# Side-chain substitutions in a minibinder against a DinB family protein

The binder covered a largely helical surface of a DinB family protein from a Chloroflexota bacterium. Leucines and aromatic residues made much of this surface hydrophobic, while arginines, a proline-rich loop and short stretches of strand bordered it. The binder, a 94-residue miniprotein, lay against it with three helices.

Target sequence: MAEITNAEEAHAELDQAREEFRELVLGLSGEEWNHISDNAAWTNGQLCWHVAFTASGGTLRVTRLRQNKDVKPPAPLMAVLNVLSLWLVRIRSRGATPDSVLEFFDERLAATRGAIETVAEDEWGNGGEFLGEQMTVGSSFGFLRGHISEHAAQMRRS

Starting binder sequence: DPGEIYDGDFALVALVEVAEEAEDEEEEDFDETLAEYLAAFVAALGKLEEALEEEDEDDDEEAEEEEELWDKADGLADAILRLLAREFRKWLRQ

In silico complex, binder last:
Amino acid sequence: MAEITNAEEAHAELDQAREEFRELVLGLSGEEWNHISDNAAWTNGQLCWHVAFTASGGTLRVTRLRQNKDVKPPAPLMAVLNVLSLWLVRIRSRGATPDSVLEFFDERLAATRGAIETVAEDEWGNGGEFLGEQMTVGSSFGFLRGHISEHAAQMRRS
Amino acid sequence: DPGEIYDGDFALVALVEVAEEAEDEEEEDFDETLAEYLAAFVAALGKLEEALEEEDEDDDEEAEEEEELWDKADGLADAILRLLAREFRKWLRQ
């Protein structure tokens, strides 16, 4: 991952994530959309919805990392949330389509783009722990592309 | 991958969204209330899974009952999220 040290580079990274997400979604046929994936018994469509939902995740990461704080809520809170999240995807993605998921992604990505604009020039190297790894404000904007790639590898295409 | 990045990131985003809407109320019996909500959620999921295994596409009453089970599970999930959001907001203020 290239070092991201300014807003222009961060926006370019998010632009790339958007293009990769669109290629992923538009590459699934109508039948493939409903196939069960390799991840937590979600369908490919549910995986896409899950990724789109997380496109706004840059807001929390920037808020914490710019102050050199970890993005690590109390472990008991996270344990409950991890179990709940598997079912939240199943429940809340009902009715999602390729077109609605692409729109949803763009809507949620706007929040992360807005977070870019809050970063002061001297904050790009600030950081802390996120999900067990050290991360800076700058590198956090690359997380979404990795997330998309990881779930793309879980898609079932028959 | 030890991070299971997709699960942790989703959970945090879901919590942030609810925390922005949540009211600041102190829950004196947080642990007990959480346990009650989780037990109810697990029970609701069990009934939902049983309904999904019984596939009769022509029965309107079964379809309506299934939708009610989805709605109940969603309501319990939302209640759990809102309960956790109070503790999450405290953490955010640190």

All structures and changes in binding described here came from computation, not experiment. Each round was compared with the parent sequence, meaning the best design up to that point. Substitutions always refer to the binder.

## Round 1: Y6I/L84Y

Y6I/L84Y left predicted affinity about the same, and the parent sequence was kept. In the binder's first helix, Tyr6 had rested on target His147, whereas isoleucine found no steady partner. In the third helix, Tyr84 kept the old leucine's contacts with target Leu77 and Leu81 but lost Val80. Neither lost contact appeared essential.

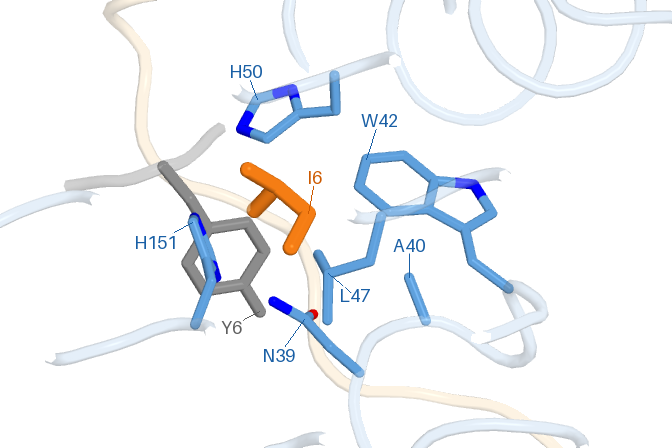
Y6I near target His50 and His151, with the old binder overlaid on the new pose (old side chain gray, new one orange, target residues blue). Here and below, any dashes link polar atoms that lie close in one sampled model; a bond that most other predictions lack is treated as absent in the text.

## Round 2: D7G/F88D

D7G/F88D was predicted to destabilize the complex and was dropped. Binder position 7, in the first helix, only grazed the target with either residue. Phe88, in the third, had lain against target Leu60, Pro73 and Leu77, and aspartate reached only Leu77. A charge beside this hydrophobic patch may have been costly, though glycine could also have loosened the first helix.

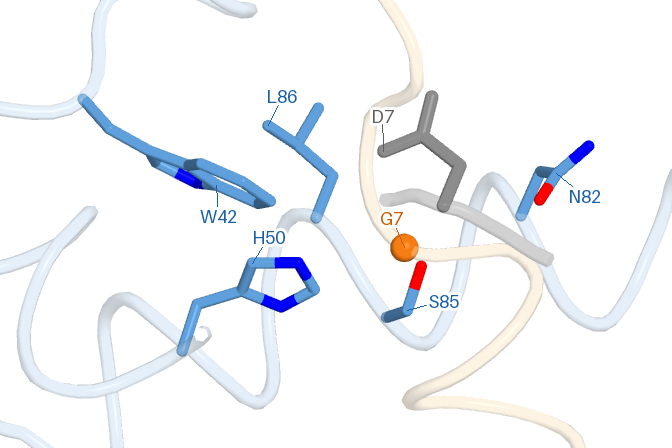
D7G with target Trp42, His50, Asn82 and Ser85.

## Round 3: E67D/A73Y

Predicted affinity was far lower with E67D/A73Y, which was rejected. Both sites lay in the binder's third helix. Asp67 preserved the salt bridge to target Arg94, and Tyr73 packed against target Ile91, which alanine had only brushed. These contacts did not explain the loss.

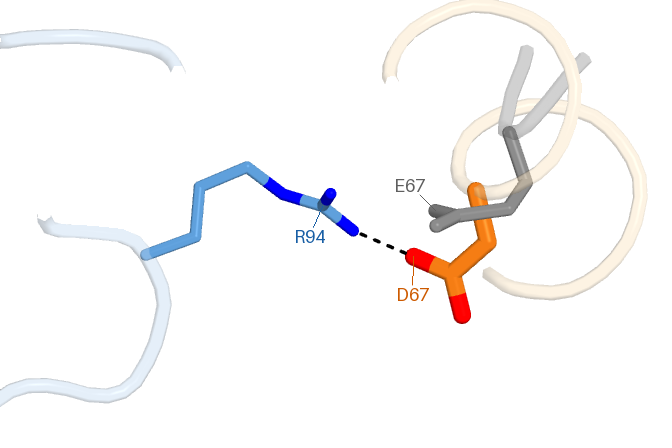
E67D beside target Arg94.

## Round 4: Y6G/W70Y

Y6G/W70Y was predicted to be harmless but brought no gain, so the parent sequence stayed. Glycine at binder position 6 gave up the contact with target His147, again suggesting that the ring was dispensable. In the third helix, Tyr70 lay against target Ile91 and Arg94 as tryptophan had, so a smaller aromatic seemed sufficient.

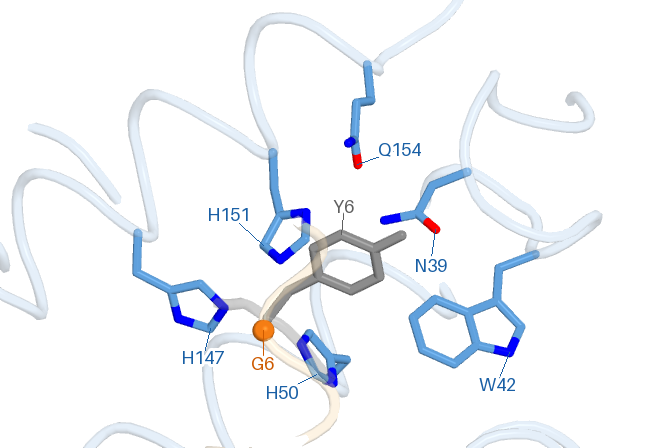
Y6G with target His50, His147 and His151.

## Round 5: L34S/F88Y

L34S/F88Y lowered predicted affinity and was discarded. Binder position 34, in the second helix, had no steady target contact before or after. Tyr88 remained aromatic yet held only target Leu77, losing Leu60 and Pro73. Its hydroxyl may have suited the nonpolar patch poorly, or Ser34 may have weakened the binder's own packing.

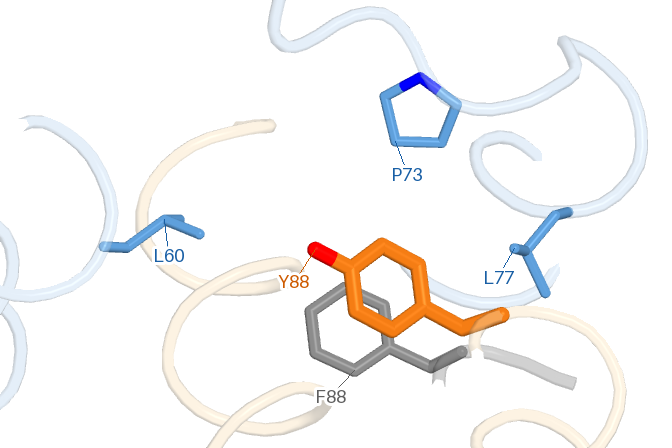
F88Y with target Leu60, Pro73 and Leu77.

## Round 6: D78Q/W91Y

With D78Q/W91Y, predicted affinity was essentially unchanged, and neither third-helix substitution was kept. Binder Gln78 replaced the salt bridge to target Arg92 with a hydrogen bond. Tyr91 lost tryptophan's packing against target Arg64 and Val71, but stayed on Lys72, Pro73 and Pro74 and hydrogen-bonded to the Lys72 backbone. Aromatic rings stack well on proline, which may explain why either residue suited this loop.

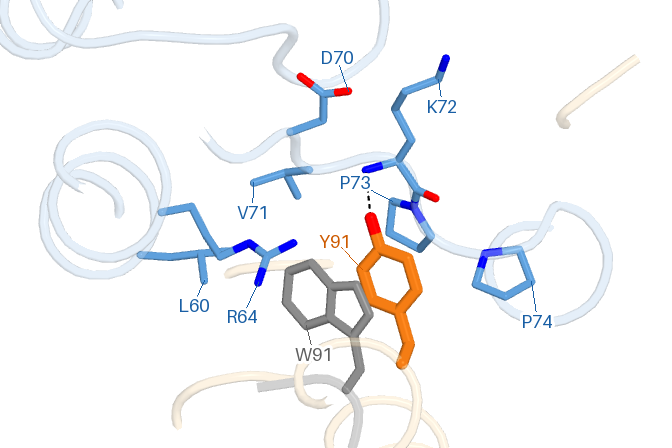
W91Y with target Arg64 and the loop from Asp70 to Pro74.

## Round 7: E49V/F88E

E49V/F88E was predicted to be very harmful and went no further. In the binder's second helix, Glu49 had lain along target Trp87, which the shorter valine hardly reached. Glu88 retained only target Leu77. Lost packing and a carboxylate near hydrophobic residues were both plausible costs, but they could not be separated.

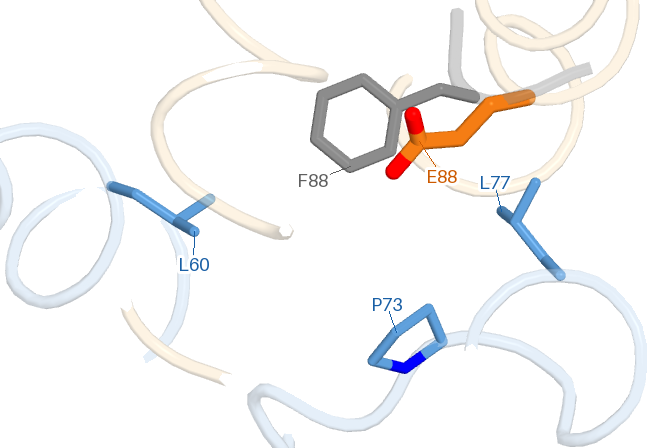
F88E with target Leu60, Pro73 and Leu77.

## Round 8: L45M/F88N

L45M/F88N made no clear difference to predicted affinity, leaving the parent sequence in place. In the binder's second helix, Met45 kept leucine's contact with target Trp87 and extended to Ile91. Asn88 lost target Leu60 and Pro73, just as the earlier replacements had, so that loss alone could not account for their results. Methionine may have compensated, or a small neutral amide may have been easier to accommodate.

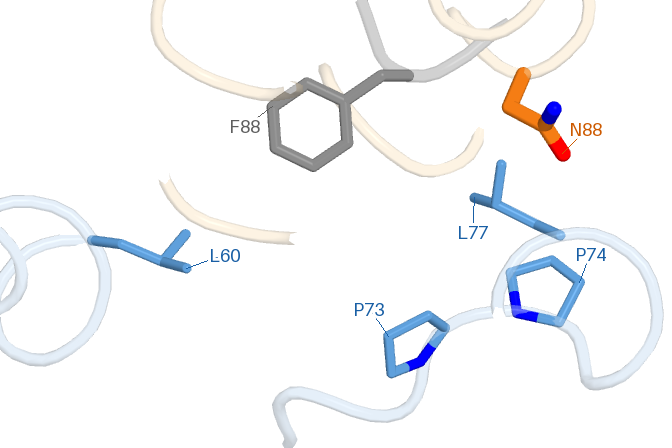
F88N with target Leu60, Pro73, Pro74 and Leu77.

## Round 9: D1E/D78E

D1E/D78E was predicted to be neutral and was not adopted. The binder's first residue made no steady target contact in either form. Glu78 maintained the salt bridge to target Arg92, suggesting that this pairing had room for a longer side chain.

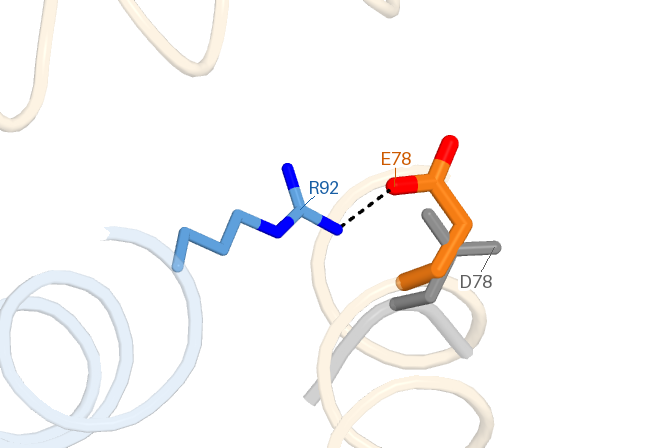
D78E beside target Arg92.

## Round 10: L34A/F88I

L34A/F88I was predicted to destabilize the complex severely, and the parent sequence was retained. Binder Ala34, like leucine, had no steady target partner. Ile88 lost target Leu60 and Pro73 and scarcely reached Leu77, so hydrophobicity alone did not preserve phenylalanine's fit. As in round 5, however, removing binder Leu34 could have contributed.

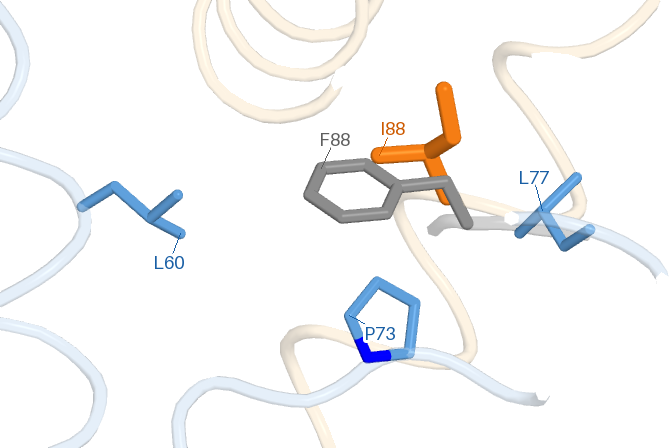
F88I with target Leu60, Pro73 and Leu77.

## Round 11: V16Q/W70Y

Predicted affinity held roughly level with V16Q/W70Y, which was not carried forward. In the binder's first helix, Gln16 kept valine's contact with target Leu60 and added a hydrogen bond to Thr59. Tyr70 again packed against target Ile91 and Arg94. Elsewhere, the salt bridge from binder Asp78 to target Arg92 disappeared, possibly offsetting the new bond.

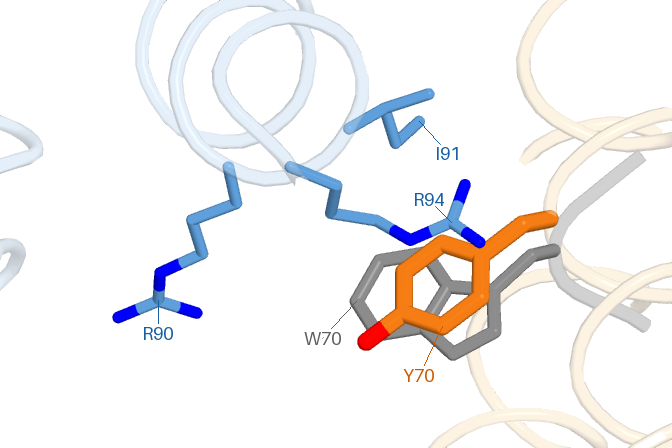
W70Y with target Arg90, Ile91 and Arg94.

## Round 12: P2L/E17D

P2L/E17D raised predicted affinity and became the new parent sequence. Both sites lay in the binder's first helix. Position 2 had no steady target contact with either residue, and Asp17 kept the salt bridge to target Arg108. Binder Phe88 actually lost its contact with target Pro73, so the contacts offered no clear explanation. The shorter acid may have positioned its charge better, or leucine may have altered the start of the helix.

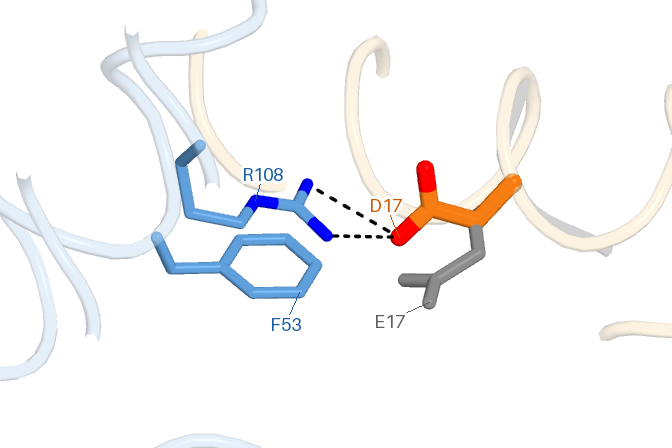
E17D with target Phe53 and Arg108.

## Round 13: L12K/L81P

L12K/L81P gave much lower predicted affinity and was rejected. The variant could not be placed reliably on the target, so its contacts were unknown. In the parent sequence, first-helix Leu12 had nestled among target Leu60, Pro73 and Met78, while third-helix Leu81 met target Leu84 and Leu88. Either a charge among nonpolar residues or a helix-breaking proline could have been responsible.

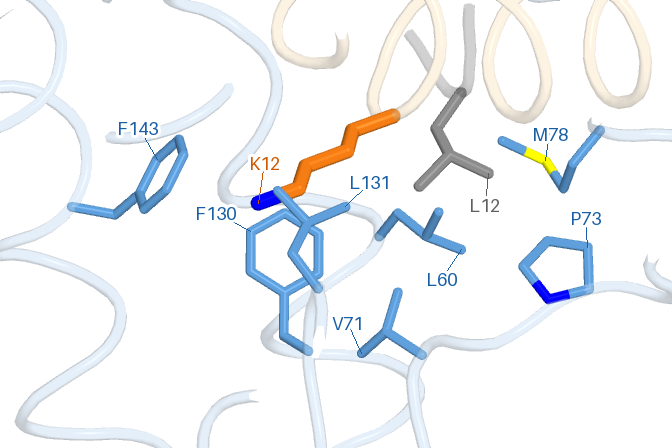
L12K overlaid on the earlier design's pose, with target Leu60, Pro73, Met78 and Phe130.

## Round 14: V16F/W70E

V16F/W70E was predicted to be strongly harmful and was set aside. Binder Phe16 kept target Leu60 and added packing against Thr59. Glu70 lost target Ile91 and formed a salt bridge with Arg94, while binder Glu67 lost its own bridge to that arginine. Since tyrosine had been tolerated at position 70, losing the aromatic cover over Ile91 was a plausible cause, although the bulk of Phe16 could also have mattered.

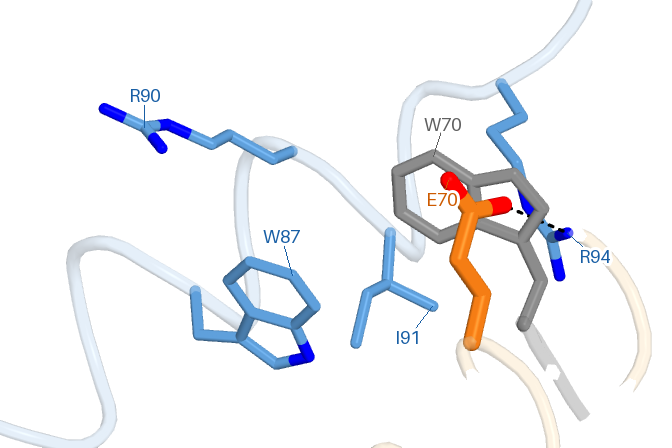
W70E with target Trp87, Arg90, Ile91 and Arg94.

## Round 15: Y6G/D9F

Y6G/D9F had little effect on predicted affinity, so the parent sequence stood. Binder Gly6 gave up packing against target His147 and Glu150. One turn along the helix, Phe9 lost aspartate's salt bridge to target Arg61 but packed against that arginine, kept Phe130 and Phe143, and added Thr54, Leu131 and His147. The broader packing may have roughly balanced the lost charge pair.

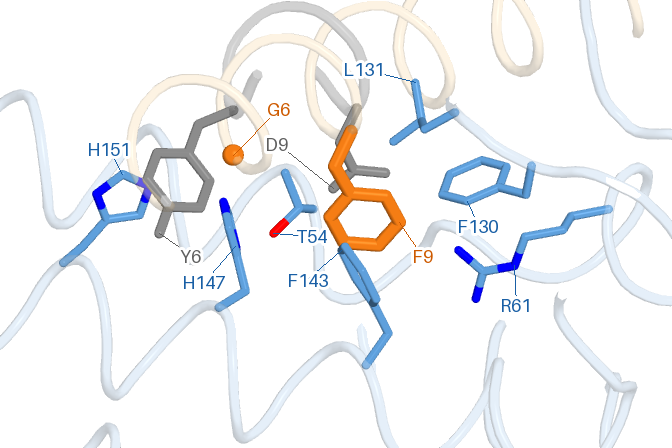
D9F and Y6G with target Thr54, Arg61, Phe130, Leu131, Phe143 and His147.

## Round 16: A11Q/L45I

A11Q/L45I was predicted to stabilize the complex, and both substitutions joined the parent sequence. In the binder's first helix, Ala11 had touched only target Leu81. Glutamine also reached Met78 and Asn82 and hydrogen-bonded to the latter, a good match for a site combining nonpolar side chains with an amide. Ile45 stayed on target Trp87, and binder Trp70 gained contact with that ring too. Gln11 offered the more visible explanation, but it was not tested alone.

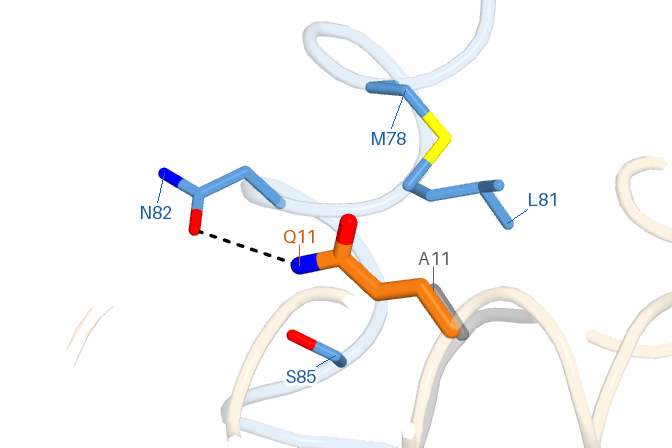
A11Q with target Met78, Leu81, Asn82 and Ser85.

## Round 17: F10R/L84R

Predicted affinity fell sharply with F10R/L84R, and the pair was discarded. Phe10, in the binder's first helix, had filled a pocket formed by target Trp49, His50, Phe53, Thr54, Ser85, Leu88 and Val89. Arg10 only skimmed target Asn39 and His50, and the binder shifted position. Arg84 kept target Leu77 and Val80 and bonded to the Pro76 backbone, but lost Leu81. Emptying the largely hydrophobic pocket seemed the likelier cause, though both new charges may have contributed.

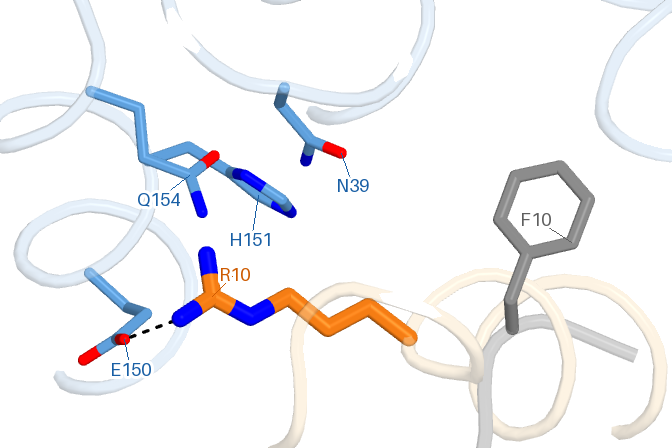
F10R near target Asn39, Glu150, His151 and Gln154, with the old binder overlaid on the new pose.

## The final design

The best design came from round 16 and carried P2L/A11Q/E17D/L45I. Its predicted affinity was higher than that of the starting binder, and its interface was modelled with confidence.

Final binder sequence: DLGEIYDGDFQLVALVDVAEEAEDEEEEDFDETLAEYLAAFVAAIGKLEEALEEEDEDDDEEAEEEEELWDKADGLADAILRLLAREFRKWLRQ

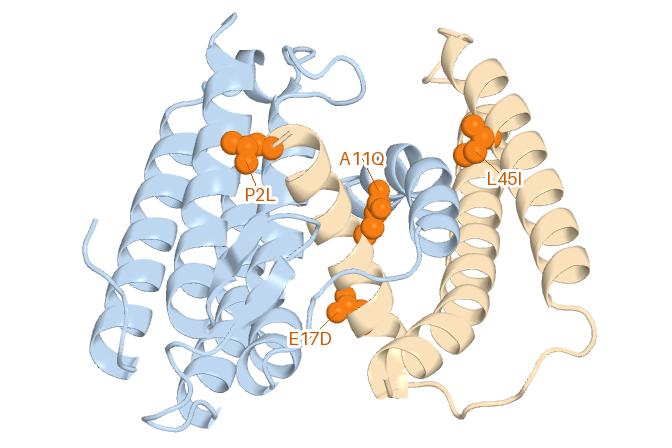
The final complex, with the target pale blue, the binder pale orange and side chains that differ from the start as orange spheres.

## What the target wanted from a binder

The predictions favored a hydrophobic center, with binder Phe10 in the pocket around target Trp49 and Phe53, Leu12 against target Leu60 and Met78, and the binder's Leu81 and Leu84 along the target helix running from Leu77 to Leu88. Aromatic residues suited binder position 70, over target Ile91, and position 91, on the proline-rich loop. Phenylalanine remained the safest choice at binder position 88, where only asparagine, paired with Met45, held level.

Around that center, the favored design placed acids at binder positions 9, 17, 67, 74 and 78, facing target Arg61, Arg108, Arg94 and Arg92, although positions 9 and 78 accepted uncharged replacements. It also had Gln11 bonded to target Asn82 and a hydrophobic residue at position 45 against target Trp87. Binder position 6 was permissive.

The predictions disfavored variants with charges at binder positions 10, 12, 70, 84 or 88, proline within the third helix, or a small residue in place of Leu34. The E67D/A73Y pair also fared poorly despite keeping its contacts. Because every round combined substitutions, these preferences for individual positions remained inferences.